The target is a glutaredoxin domain-containing protein from Anaerofustis.

Target sequence: MSFKMYGMNSCIDCINAKKLLKEKNINYELIEITEDTTSMKEFLKLRDNLNEFVKVRQRSTIGVPFFVFDDGKMTFDVDEAIEHYKK

Starting nanobody, numbered sequentially like the target: QVQLQESGGGLVQAGDSLRLSCTTSGSVSSLFVTGWFRQAPGEEREFGASILTNDVTFYADSVKGRFTISRDNAKNTVYLQMNSLKAEDTAVYYCAAVTPSTARREGKFQYWGQGTQVTVSS

Co-folded model of the target and the binder:
Amino acid sequence: MSFKMYGMNSCIDCINAKKLLKEKNINYELIEITEDTTSMKEFLKLRDNLNEFVKVRQRSTIGVPFFVFDDGKMTFDVDEAIEHYKK
Amino acid sequence: QVQLQESGGGLVQAGDSLRLSCTTSGSVSSLFVTGWFRQAPGEEREFGASILTNDVTFYADSVKGRFTISRDNAKNTVYLQMNSLKAEDTAVYYCAAVTPSTARREGKFQYWGQGTQVTVSS
């Protein structure tokens, strides 16, 4: 089971999620969406098109942290991501 | 109902390339994730690669950099391009797919092909 975490260095929820994942020895791919245009575009493909982001788009919030698994599981909640990882 | 059919397996030598195809039929518009798994004799089936409908991709560490998953929506086909093949890549390769609701709820692939053999000789 593998996943990507979309996040930003300036986001406190992202910082806390990274800390928790490290404490639990969980391997993942971090996508820092502000580091380059490729990373930002990959995130925007999700944010602009998925039903999970309807409220994010309506409220004009960024929508990070966001977790996407190799089987298509998606969540904004790091605890849900950890539970899915352990399956 | 979704049906998956793999093709493109065979016998190759180490260092060779091979492209697998997974053609889907039936209710294909309902699919969210299509992926490739592999199983060597006596081993558990392991994840290789997957692609989501928005083209986000995933790779197992053992194949990252050597394998590329891609999709041709016009042909309802997902490809696995396998480069720099090694003896340890010898396995039956399975195509698998899942709908959004099952992926969201369970994280389990629903549909599986019958598999195609890839054999890499030294």

All structures and binding changes here are computed from modelled interfaces, not measured.

Round 1 makes S50A in the binder's CDR2, where Ser50 hydrogen bonds to the backbone of target Asp70. Predicted binding is weaker, and the model cannot place the variant reliably. Alanine lacks the hydroxyl, so the lost bond is the likely cause.

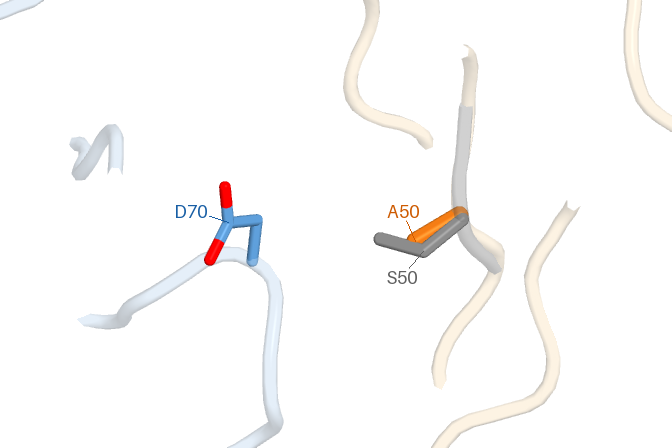
S50A overlaid on the parent pose near target Asp70, with the old side chain gray, the new one orange and target residues blue. Throughout, dashed lines are the polar contacts of just the one model drawn; the text goes by what most predictions agree on, which may be fewer bonds.

Round 2 tries F58P. The binder's Phe58, also in CDR2, lies against target Phe3, Lys4, Val68, Phe69 and Asp70. The variant is inferior by the score, and its pose is uncertain. Proline covers much less surface and may also distort the neighboring backbone.

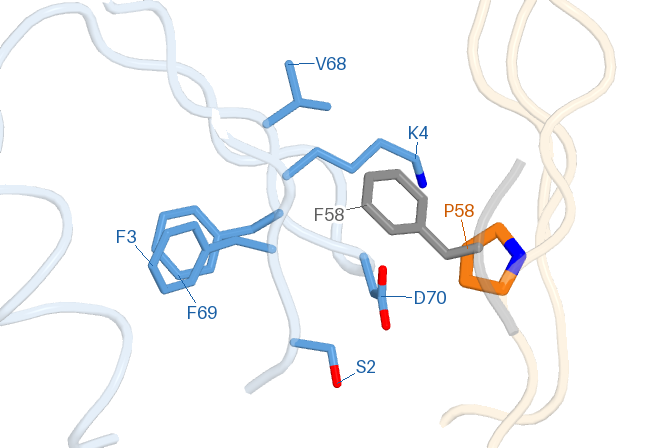
F58P with target Ser2, Phe3, Lys4, Val68, Phe69 and Asp70.

Round 3 replaces the same phenylalanine with F58H. This is a poorer predicted binder, again without a dependable pose. Histidine keeps a flat ring but is smaller and more polar, which suggests that the patch needs hydrophobic bulk.

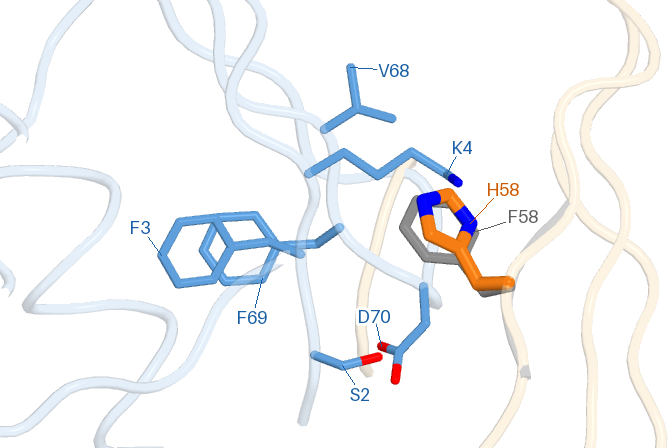
F58H overlaid on the parent pose, by target Phe3, Lys4, Val68, Phe69 and Asp70.

Round 4 makes N54F in CDR2, where Asn54 touches Leu46 on a target helix. Predicted binding is much stronger, and this becomes the parent sequence. Phe54 keeps that contact and reaches target Asn49 and Leu50, probably burying the leucines better than a small amide can.

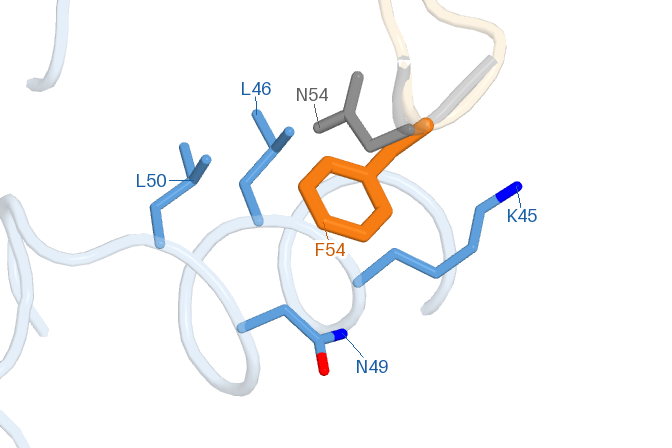
N54F with target Lys45, Leu46, Asn49 and Leu50.

Round 5 combines F32G/S50G/L52I. The binder's Phe32, in CDR1, rests on target Gly72 and Met74, Ser50 bonds to Asp70, and Leu52 grazes Val68 and Phe69. The set is predicted to diminish binding greatly, and no reliable pose emerges. The glycines remove a ring and a hydroxyl and may loosen the loops, though the blame cannot be divided.

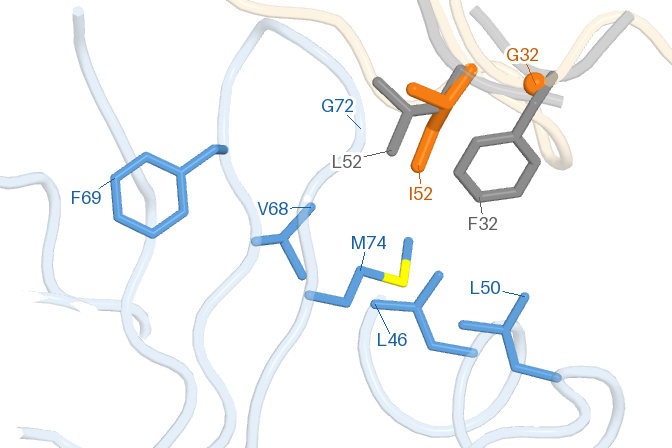
L52I and F32G overlaid on the parent pose, near target Val68, Phe69, Gly72 and Met74.

Round 6 pairs F58L/E106R. Binder Phe58 covers the patch around target Phe3 and Phe69, while Glu106 in CDR3 makes a backbone hydrogen bond with target Lys87. The pair is inferior by the score. Leu58 loses target Val68, and Arg106 only brushes His84. Binder residues 54, 56 and 104 also lose contacts, hinting that the whole interface shifts.

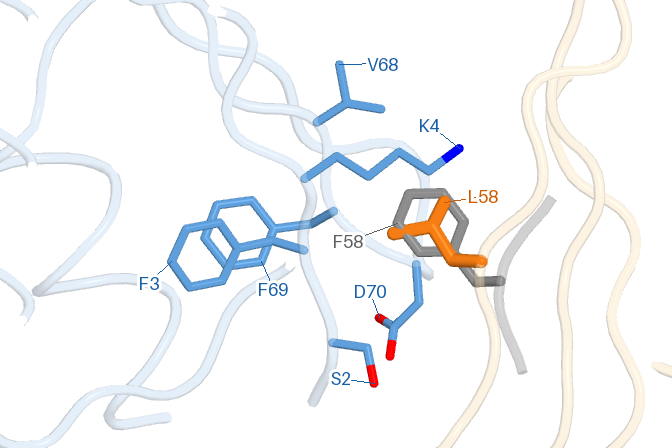
F58L with target Phe3, Lys4, Val68, Phe69 and Asp70.

Round 7 tests V56F/A103E/R104K. Binder Val56 touches target Lys4 and Leu46, and Ala103 touches Gly72. Binder Arg104 forms a salt bridge with target Glu52 and a backbone hydrogen bond with Lys73. Predicted binding is weaker. Phe56 trades Lys4 for Tyr6, Glu42 and Lys45, while Phe54 loses Leu46, perhaps through crowding. Glu103 and Lys104 make no lasting contact, and the binder's Arg105 takes over the salt bridge, apparently without making up the losses.

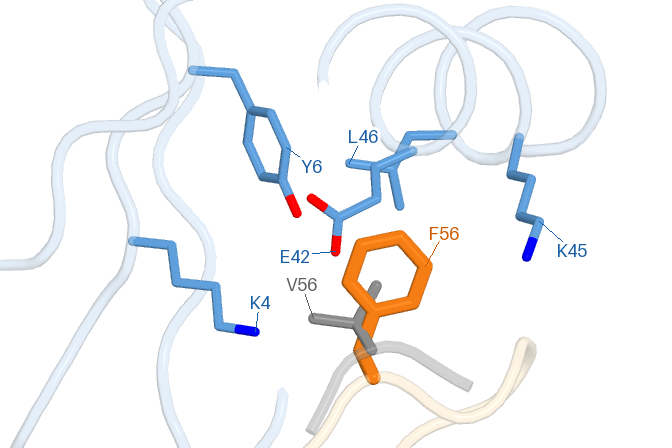
V56F with target Lys4, Tyr6, Glu42, Lys45 and Leu46.

Round 8 makes T53R/F54E/V56I in CDR2. Binder Thr53 has no regular target contact, Phe54 covers Leu46, Asn49 and Leu50, and Val56 meets Lys4 and Leu46. The result is a better predicted binder and the new parent sequence. Arg53 stays off the target, Glu54 keeps the leucines, and Ile56 keeps valine's partners. Elsewhere, the binder's Leu52 and Arg105 replace Phe32 and Ala103 against target Gly72 and Met74. Isoleucine may fill its space better, but the contacts do not clearly explain the gain.

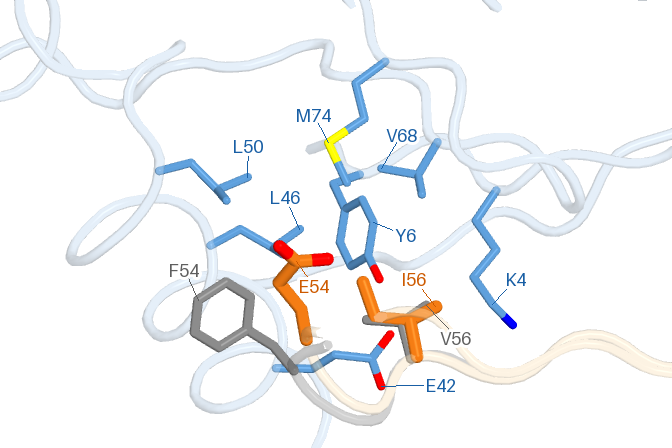
F54E and V56I with target Lys4, Tyr6, Glu42, Leu46 and Leu50.

Round 9 applies E54F/P100L. Binder Glu54 touches target Leu46 and Leu50, and Pro100 in CDR3 has no persistent contact. The pair is predicted to boost binding and is carried forward as the parent sequence. Phe54 spans target Lys45, Leu46, Asn49 and Leu50, and Leu100 skims Met74. Binder Phe32 regains Gly72 and Met74, and Ile56 adds Glu42. A benefit from the ring would agree with round 4, though Leu100 may contribute.

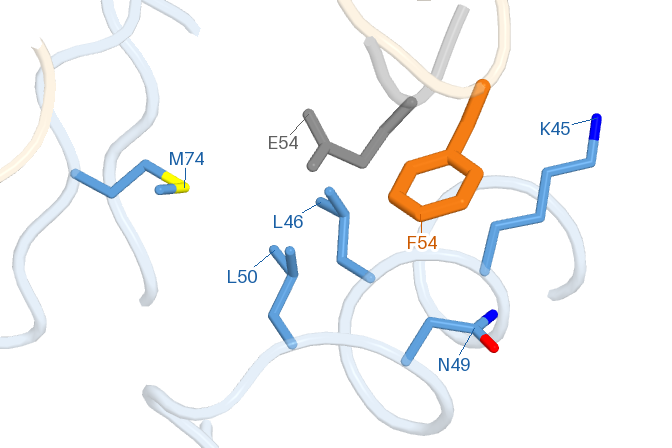
E54F with target Lys45, Leu46, Asn49, Leu50 and Met74.

Round 10 introduces I56P/F58D. Binder Ile56 sits against target Lys4, Glu42 and Leu46, and Phe58 covers its usual patch plus Ser2. The variant is far inferior by the score and cannot be placed with confidence. Aspartate would put a negative charge on hydrophobic surface near target Asp70, and proline may bend CDR2.

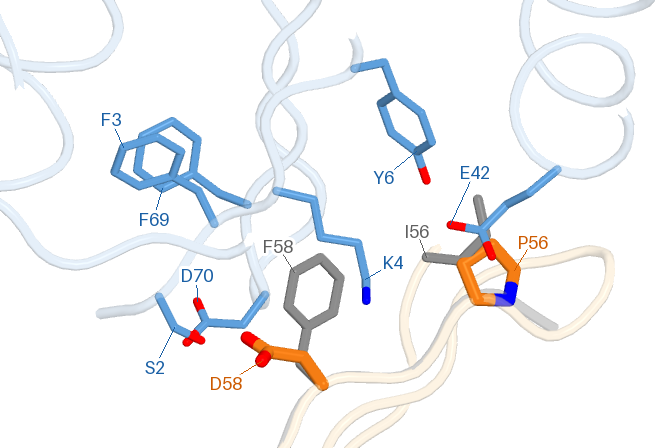
F58D and I56P overlaid on the parent pose, near target Phe3, Lys4, Glu42, Phe69 and Asp70.

Round 11 makes F54V/I56N, changing the binder residues that share target Leu46. Predicted binding is much weaker. Val54 only just reaches target Lys45, Leu46 and Leu50. Asn56 hydrogen bonds to target Lys4 and Tyr6, and binder Asp55 gains a salt bridge with Lys45. These polar gains seem to be a poor exchange for the lost hydrophobic packing.

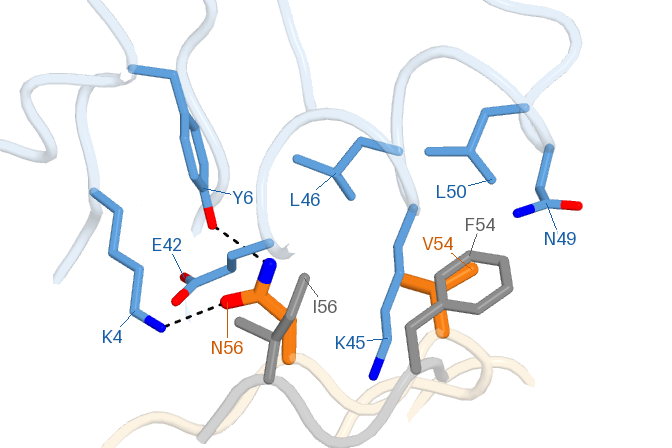
I56N and F54V with target Lys4, Tyr6, Lys45, Leu46 and Leu50.

Round 12 tries R104E alone, on the binder arginine that engages target Glu52 and Lys73. It gives a poorer predicted binder. Glu104 holds no contact, and neighboring Ala103 loses target Gly72. The reversed charge removes the salt bridge and probably repels Glu52.

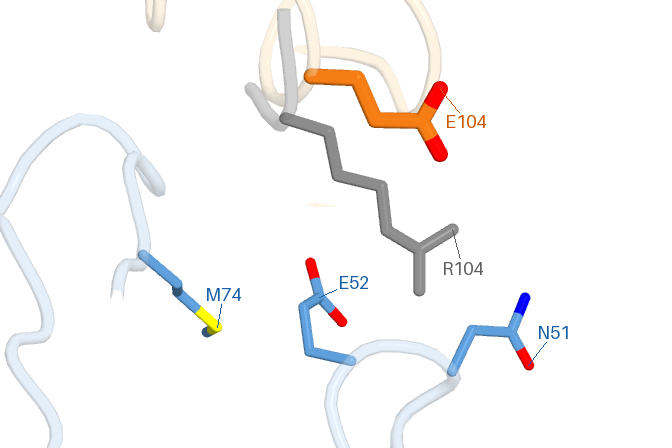
R104E with target Asn51, Glu52 and Met74.

Round 13 combines V33T/L52D/G107D. Binder Val33 and Leu52 lightly touch the target stretch around Asp70, and Gly107 grazes Asp71, Lys73 and His84. The set is predicted to diminish binding sharply, leaving the pose unresolved. Adding aspartates beside target Asp70 and Asp71 plausibly causes repulsion.

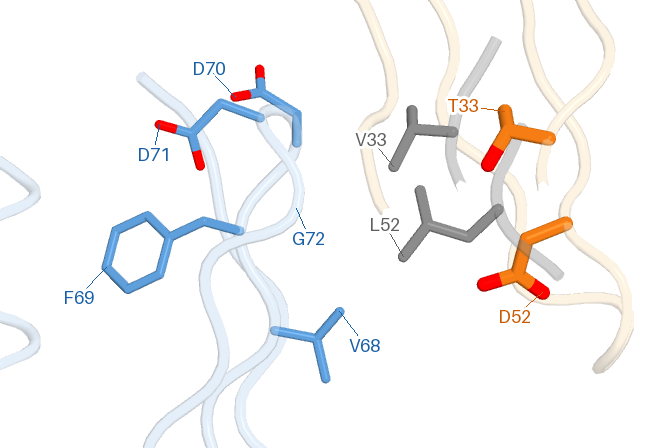
L52D and V33T with target Val68, Phe69, Asp70, Asp71 and Gly72.

Round 14 pairs F58V/G107E, changing the binder's ring over target Phe3 and Phe69 and its glycine near Asp71. This is a much poorer predicted binder. Val58 retains only target Ser2 and Asp70, and Glu107 brushes the like-charged Asp71. Binder Phe32, Phe54 and Ile56 also lose contacts. Valine looks too short for the patch, although the added charge may hurt too.

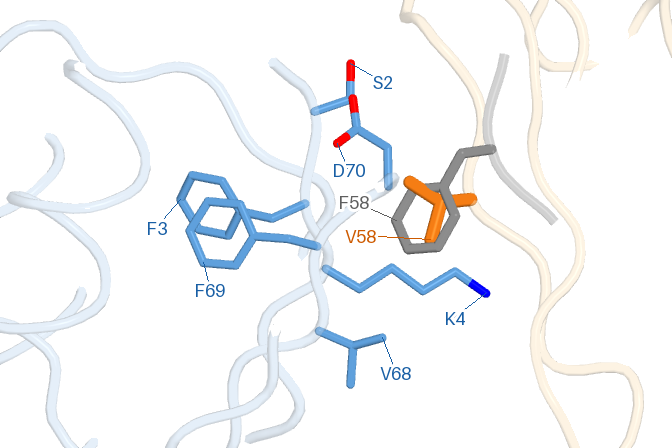
F58V with target Ser2, Phe3, Lys4, Val68, Phe69 and Asp70.

Round 15 tests L52I/R104Y/G107S. Binder Leu52 and Gly107 make only glancing contacts, while Arg104 holds target Glu52 and Lys73. By the score, the variant is far inferior. Ile52 remains marginal and Ser107 settles against target Asp71 and Lys73, but Tyr104 has no stable partner. Losing the arginine probably contributes, as in round 12, though that may not explain the size of the drop.

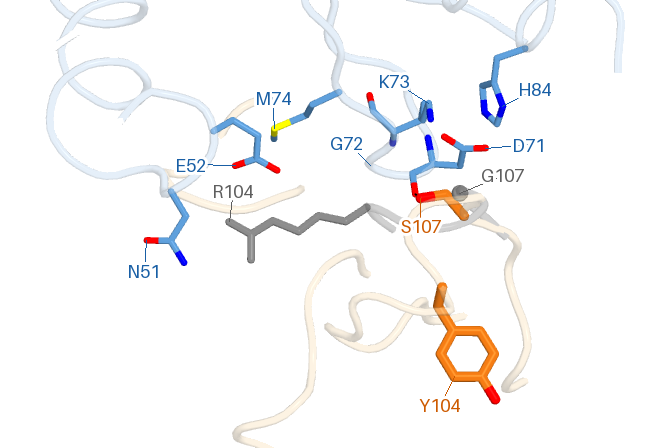
G107S and R104Y with target Glu52, Asp71, Gly72, Lys73 and His84.

Round 16 makes I56E/V98Y/F109V. Binder Ile56 contacts target Lys4, Glu42 and Leu46. In CDR3, Val98 grazes target Asp71 and Phe109 rests against it. Predicted binding is far weaker, with no trustworthy pose. Glu56 could repel target Glu42, and the size changes could reshape CDR3.

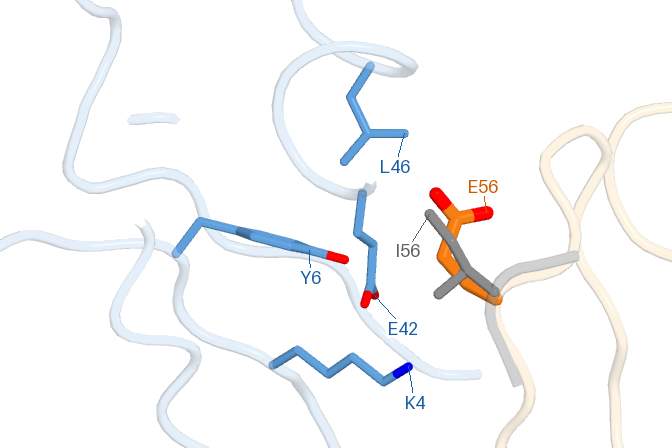
I56E overlaid on the parent pose, near target Lys4, Tyr6, Glu42 and Leu46.

The best design comes from round 9 and differs from the start by T53R/N54F/V56I/P100L. Its predicted binding is much stronger than the starting nanobody's, and its interface is modelled with confidence.

Final sequence: QVQLQESGGGLVQAGDSLRLSCTTSGSVSSLFVTGWFRQAPGEEREFGASILRFDITFYADSVKGRFTISRDNAKNTVYLQMNSLKAEDTAVYYCAAVTLSTARREGKFQYWGQGTQVTVSS

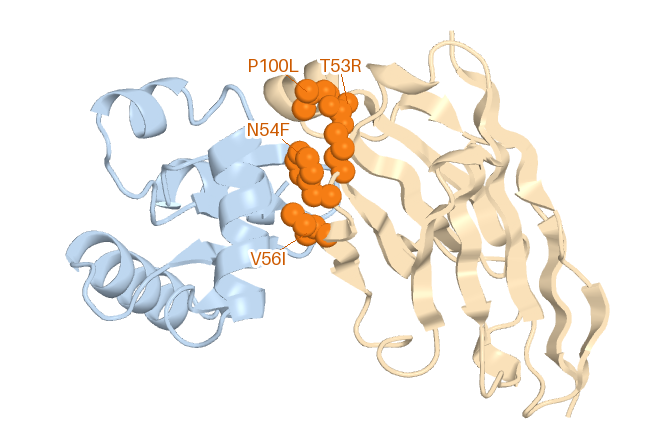
The final complex, with the target pale blue, the binder pale orange and the changed side chains as orange spheres.

For this target, the predictions favor a hydrophobic CDR2: phenylalanine at binder position 54 over target Leu46 and Leu50, a medium branched side chain such as isoleucine at 56, and phenylalanine at 58 over Phe3, Val68 and Phe69. They also favor keeping the binder's Ser50 for its bond to the target Asp70 backbone and Arg104 for its salt bridge with Glu52. Binder Phe32, Phe47, Thr57, Ala103 and Phe109 complete the modelled interface, though none is tested alone. The predictions argue against smaller or polar residues at 58 and an acid at 104. On the less certain evidence of combined substitutions, they also discourage new negative charges near target Glu42, Asp70 and Asp71, and trading hydrophobic packing for hydrogen bonds.